The target is a PIN domain-containing protein from Chroococcales.

Target sequence: MLKVLIDTHVFLWYVTNNKQLRDNHKIMINERENLVYLSQASIWEMAIKYSLRKLTFDTPFREFIESQIQINDFQILPLNLLHFEQVAQLPFQHQDPFDRMIIAQAIAENVPVISYDQVFDCYIVKRL

Starting nanobody, numbered sequentially along the chain: QVQLQESGGGLVQAGGSLRLSCAASGSISSILNAGWYRQAPGKEREFVAAIYSDGSTLYADSVKGRFTISRDNAKNTVYLQMNSLKPEDTAVYYCAVQVLRNPSLLYWGQGTQVTVSS

Predicted starting complex, target first:
């Protein structure tokens, strides 16, 4: 059983069957024995992009997110004070705030990340 | 709480070798992932090498084949063996250590200077 945190792009590519998601990562997310976490930071990022018209769904925002979490058995990883403390200790103060939070959660929860962004390698999180 | 002690930096001629050490002490049960990063003046901190809790390693392309990361879990120490050093390797080297706690925390060393003269 693998526990893994996916970033926002990986979530969106998976639920839209986008070919940018590599087959090995799709297999990991499809595996029913794996625990796949989606950060509340990713949901927040998608809400911002939706409000800016940079992200659209065929259904209302909440309905889409809830259905995809249920269909794919994703586990929402909520933000808490310990995750915020970890963000405060990260050395790069000018990085994308959503990425910083996902990195902080991966460290605090000791889970690897599926992401195509090399910024995750700056913080010794294992990027699969 | 948790303290990181870096050592092994210094001045070396090009082609030479140095071995950096990063010893973790204090209230720790174990080291999980660990790595080395470096920052040259006026540049962003860059990844050098990582060793993961499963024993796998990752190296930046610029150091692959010249640098080797290793660890001694009994001593809670992470090493970076740097061979065939180049002037471009001149930087402050930082160790980063993920310590098993609840939650797990990432600690950074204060940095050790490595200077490679041509």
């Amino acid at each position: 059983m693998l526990k893994v945190l996916i970033d926002t792009h990986v979530f969106l590519w998976y639920v839209t069957n986008n070919k940018q998601l590599r087959d090995n990562h799709k297999i990991m997310i499809n595996e029913r024995e794996n625990l796949v976490y989606l950060s509340q930071a990713s949901i927040w990022e998608m809400a911002i992009k939706y409000s800016l018209r940079k992200l659209t769904f065929d259904t209302p925002f909440r309905e889409f997110i809830e259905s995809q979490i249920q269909i794919n058995d994703f586990q929402i990883l909520p933000l808490n004070l310990l995750h915020f403390e970890q963000v405060a200790q990260l050395p790069f103060q000018h990085q994308d705030p959503f990425d910083r939070m996902i990195i902080a959660q991966a460290i605090a929860e000791n889970v690897p990340v599926i992401s195509y962004d090399q910024v995750f390698d700056c913080y010794i999180v294992k990027r699969l | 709480q948790v303290q990181l002690q870096e050592s092994g930096g210094g001045l070396v001629q090009a082609g030479g070798s140095l071995r950096l050490s990063c010893a973790a002490s204090g209230s720790i049960s174990s080291i999980l992932n660990a790595g080395w990063y470096r920052q040259a003046p006026g540049k962003e901190r860059e990844f050098v090498a990582a060793i993961y809790s499963d024993g796998s390693t990752l190296y930046a392309d610029s150091v692959k084949g010249r640098f080797t990361i290793s660890r001694d879990n009994a001593k809670n120490t992470v090493y970076l063996q740097m061979n065939s050093l180049k002037p471009e390797d001149t930087a402050v080297y930082y160790c980063a250590v993920q310590v098993l706690r609840n939650p797990s925390l990432l600690y950074w060393g204060q940095g050790t200077q490595v200077t490679v003269s041509s």

All structures and binding effects described here are predicted by computation, and none has been measured in the laboratory.

## Candidate 1: Y52R

Y52R, in the binder's CDR2 loop, is predicted to weaken binding sharply. The original tyrosine lies against target V125 and K126, whereas the arginine variant cannot be placed reliably on the target. A positive charge beside K126 may be unfavorable in this setting, though no new contacts are available to confirm it. The starting design remains the running best.

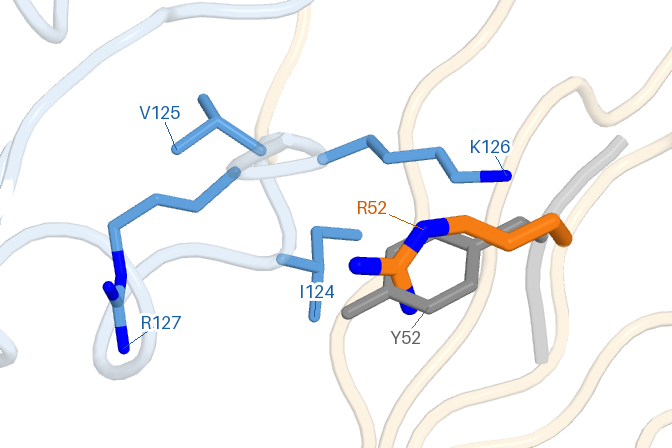
Y52R overlaid on the earlier pose near target I124, V125 and K126, with the old side chain gray, the new one orange and target residues blue. These views use one predicted model apiece and draw its polar contacts as dashes; the discussion ignores those that don't recur across predictions.

## Candidate 2: L105Y

L105Y, in CDR3, is predicted to strengthen binding. The leucine only grazes target Q86, while the tyrosine rests against E85 in the same helix and hydrogen-bonds to it. Binder S104 also gains packing against target A108. A longer side chain with a polar tip plausibly suits this polar stretch of helix, and the candidate becomes the running best.

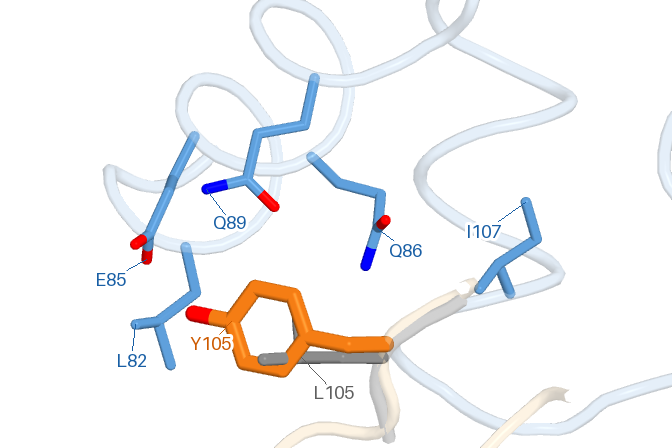
L105Y beside target L82, E85, Q86 and Q89.

## Candidate 3: Y52R

Y52R, now made alongside Y105, leaves the nanobody far less likely to bind, by the model. The ring that lay against target K126 is removed, and no dependable complex emerges. Y105 evidently does not compensate, and the substitution is dropped.

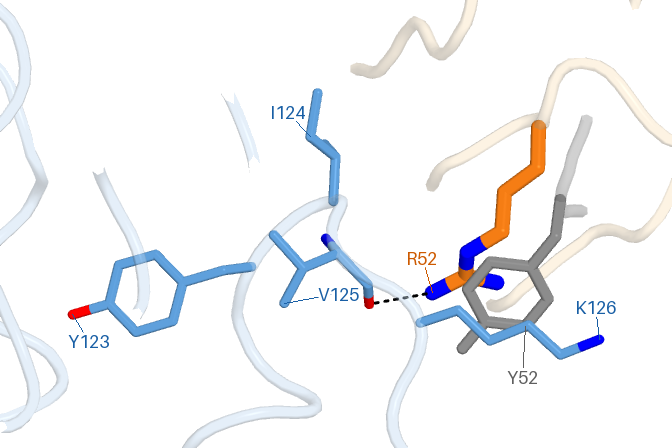
Y52R beside target Y123, I124, V125 and K126.

## Candidate 4: S104E

With S104E in CDR3, predicted binding falls steeply. The serine fits against target A108, and its backbone hydrogen-bonds to target Q86 and the A108 backbone. The variant has no trustworthy pose, but a long, charged glutamate may be hard to accommodate where the two main chains meet. S104 stays.

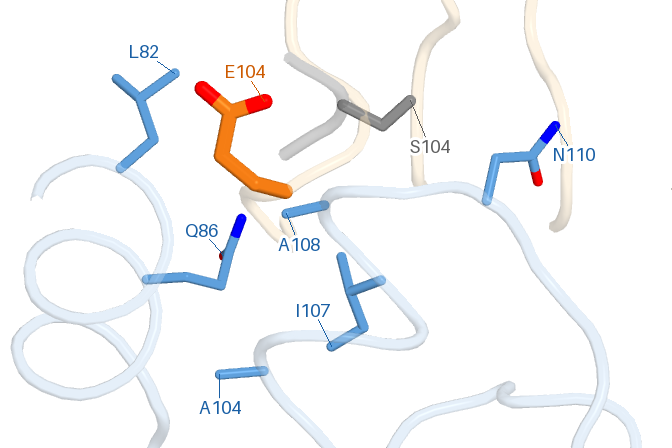
S104E overlaid on the earlier pose near target Q86, I107, A108 and N110.

## Candidate 5: V97W

V97W, at the base of CDR3, is predicted to weaken binding. Valine and tryptophan both make only glancing contact with target I124, so the extra bulk adds nothing to the interface. The contacts do not explain the loss, and V97 is retained.

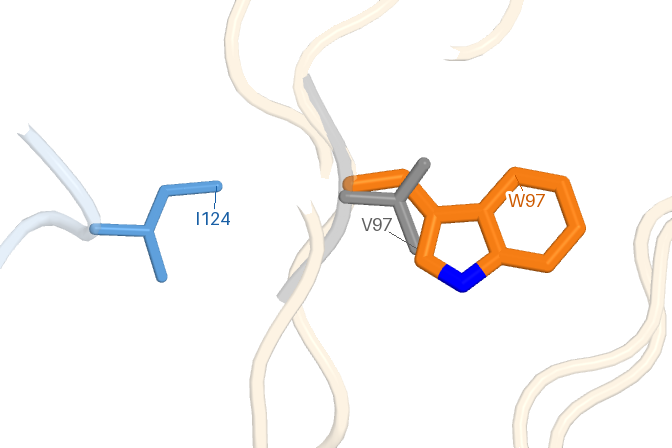
V97W near target I124.

## Candidate 6: Y52P+V97A+S104N

The model finds Y52P+V97A+S104N far less likely to bind. The substitutions alter residues that meet target K126, I124 (marginally) and A108, respectively, and leave no convincing bound arrangement. Proline may distort CDR2, or asparagine may crowd the backbone pairing with A108, but the effects cannot be separated. None is kept.

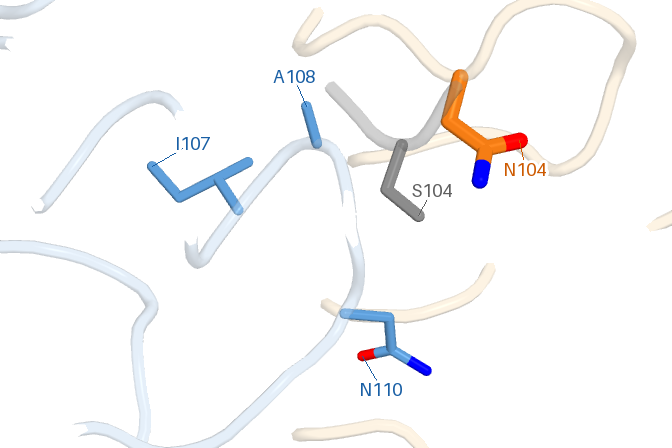
S104N beside target I107, A108 and N110.

## Candidate 7: N33F+Y52W+L106Y

N33F+Y52W+L106Y is predicted to weaken binding greatly. In the running best, binder N33 hydrogen-bonds to the backbone of target I124, Y52 leans on target K126, and L106 nestles against target I107, Y123 and I124. Phenylalanine cannot make that side-chain hydrogen bond, and three larger residues may overfill the site. Without a reliable pose, both explanations remain inferences, and the candidate is set aside.

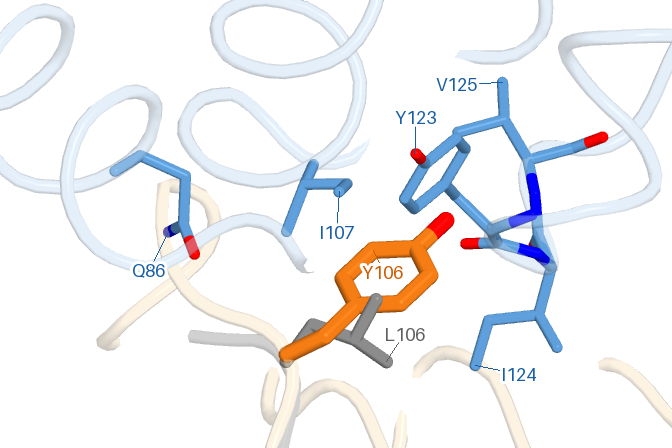
L106Y overlaid on the earlier pose near target I107, Y123 and I124.

## Candidate 8: L32A

L32A, in CDR1, leaves predicted binding about the same. Alanine gives up most of the leucine's contact with target N110. Other contacts shift in both directions: binder Y37, for example, gains target P91 but loses a hydrogen bond to the D121 backbone, while binder F47 takes over its packing against target C122. The leucine's bulk appears dispensable, but the running best is unchanged.

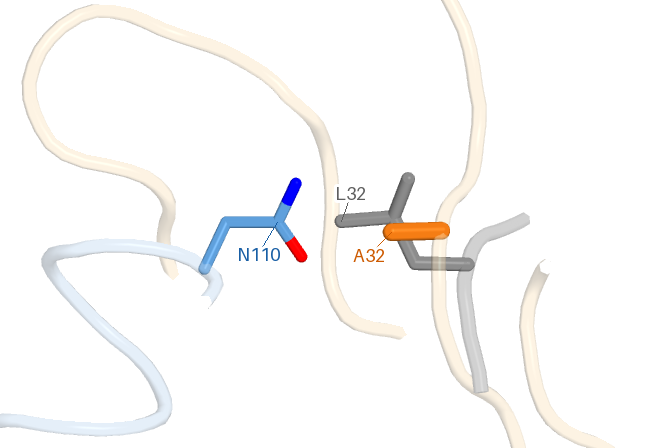
L32A beside target N110.

## Candidate 9: Y52V+S56N+A96Y

A large predicted loss of binding follows Y52V+S56N+A96Y. Beforehand, binder Y52 and S56 hold target K126 through packing and a hydrogen bond, respectively, and A96 just brushes target I124. Afterward, the model cannot settle on a complex. Disturbing two partners of K126 could be responsible, as could the bulk at position 96, and all three substitutions are discarded.

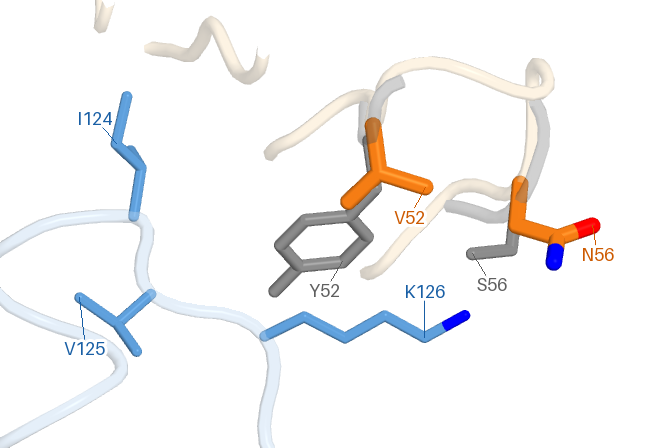
Y52V and S56N overlaid on the earlier pose near target I124, V125 and K126.

## Candidate 10: Y52G+D54Y+L106E

Y52G+D54Y+L106E makes binding much less likely, by the model. Target K126 loses both the ring of binder Y52 and its salt bridge with D54, while a charge replaces the leucine facing target I107, Y123 and I124. Any of these could be costly, and no credible pose distinguishes among them. The running best still carries only L105Y.

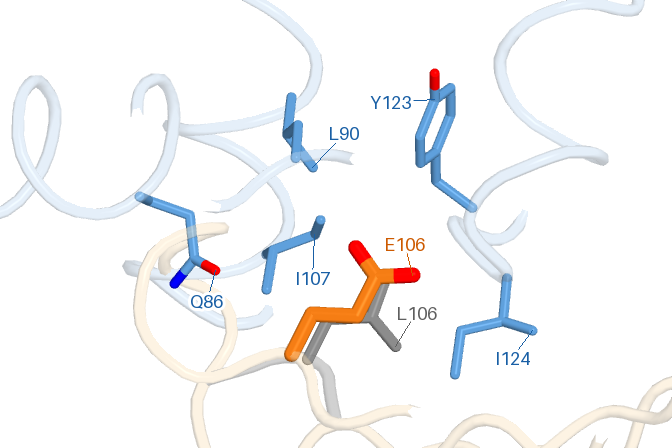
L106E overlaid on the earlier pose near target Q86, I107, Y123 and I124.

## Candidate 11: L32N+Y52R+L58N

L32N+Y52R+L58N is predicted to strengthen binding. Binder R52 keeps the packing against target K126 and adds hydrogen bonds to the target backbone at D121, Y123, I124 and V125, a role suited to arginine's several donor groups. N32 replaces the leucine's packing against target N110 with a hydrogen bond, and N58 settles against target D121, which L58 scarcely reached. In the framework, Y37 loses two hydrogen bonds to the target backbone, while F47 gains contact with target Q93 and C122.

Since Y52R alone fares badly in this same background, one or both asparagines appear to make the arginine workable. N58 might give it room near D121, but no candidate isolates that effect. All three substitutions enter the running best.

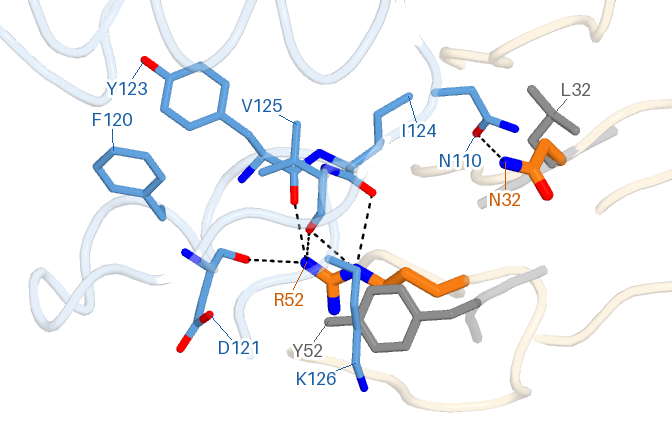
Y52R and L32N with target N110, D121, Y123, I124, V125 and K126.

## Candidate 12: R101G

By the model, R101G in CDR3 makes the nanobody more likely to bind. Neither residue contacts the target consistently, and binder Y105 actually loses its hydrogen bond and packing with target E85, so the contacts do not account for the gain. Glycine may let the loop turn more easily. The substitution is carried forward.

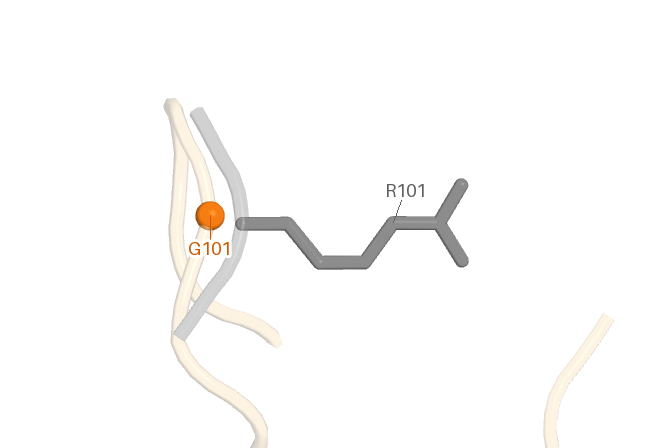
R101G, with no target residue near enough to be drawn.

## Candidate 13: Y105V

Predicted binding is essentially unchanged by Y105V. The tyrosine now only skims target L82, E85 and Q86, and valine keeps a faint contact with Q86. With the E85 hydrogen bond already gone, there is apparently little to lose here. The running best keeps Y105.

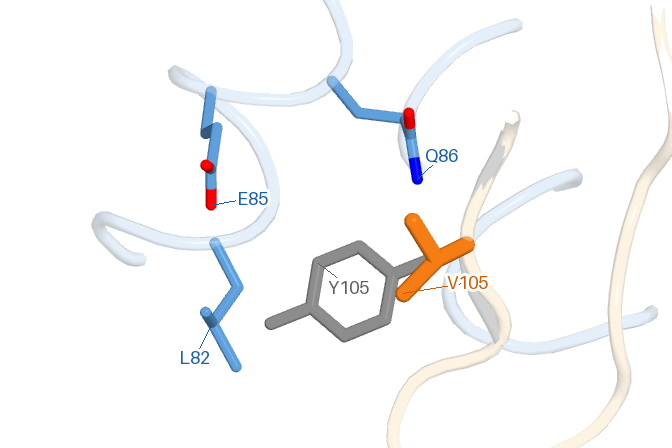
Y105V near target L82, E85 and Q86.

## Candidate 14: D54S

D54S, in CDR2, is predicted to weaken binding severely. The aspartate sits against target K126 and forms a salt bridge with it, whereas the serine variant yields no reliable complex. Because this substitution is made alone, it suggests that the charge pair is a major anchor. D54 is retained.

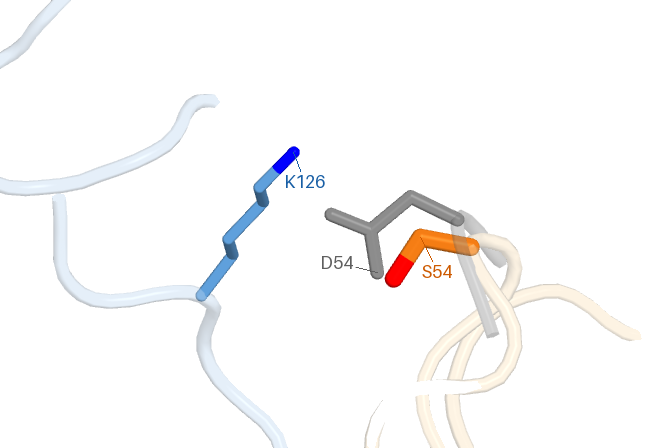
D54S beside target K126.

## Candidate 15: L106E

L106E on its own lowers the modelled likelihood of binding. Like the leucine, the glutamate touches target I107 and hydrogen-bonds to Q86, and it also reaches target I124. However, the hydrogen bonds from binder S104 to target Q86 and from binder W108 to the target Q89 backbone disappear. These losses, and the cost of placing a charge against two isoleucines, probably explain the decline. L106 stays.

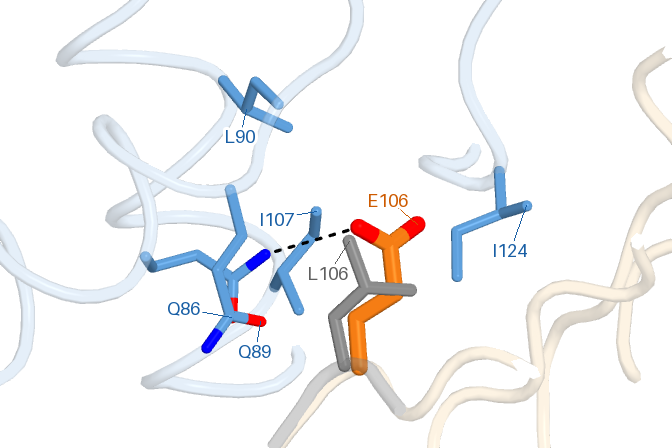
L106E among target Q86, Q89, I107 and I124.

## The final design and the target's preferences

The best design overall is candidate 12, which carries L32N+Y52R+L58N+R101G+L105Y. It is predicted to bind far better than the starting nanobody, and its interface is modelled with confidence.

Final sequence: QVQLQESGGGLVQAGGSLRLSCAASGSISSINNAGWYRQAPGKEREFVAAIRSDGSTNYADSVKGRFTISRDNAKNTVYLQMNSLKPEDTAVYYCAVQVLGNPSYLYWGQGTQVTVSS

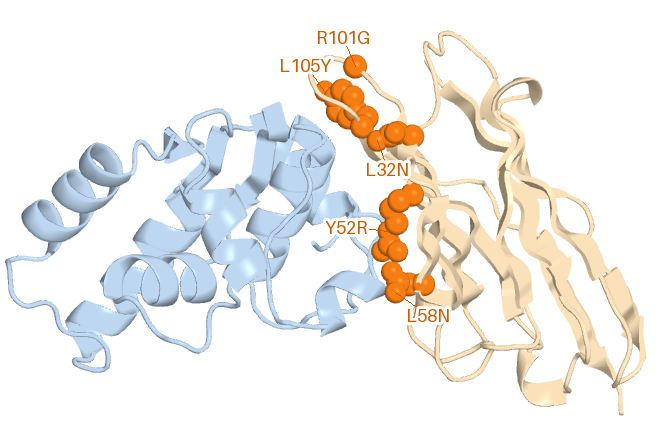
The final complex, with the target pale blue, the binder pale orange and side chains that differ from the start shown as orange spheres.

The predictions favor a binder that meets target residues D121 to K126 largely with polar side chains. Target K126 is held by an acidic residue at binder position 54, supported by S56, while binder N33, Y37 and R52 hydrogen-bond to the neighboring target backbone. Arginine at 52 is favored only in the company of N32 and N58, which meet target N110 and D121. Every other candidate that replaces Y52 fares far worse.

Along the target helices, the predictions favor a small serine at binder position 104, pairing with the A108 backbone, and a hydrophobic leucine at 106 against I107. Binder Q98, P103 and W108 add contacts, though they are never varied. Glycine is favored over arginine at 101, and with it in place, position 105 accepts tyrosine or valine. The changes to avoid are removing the charge at 54, placing glutamate at 104 or 106, putting tryptophan at 97, and introducing R52 alone.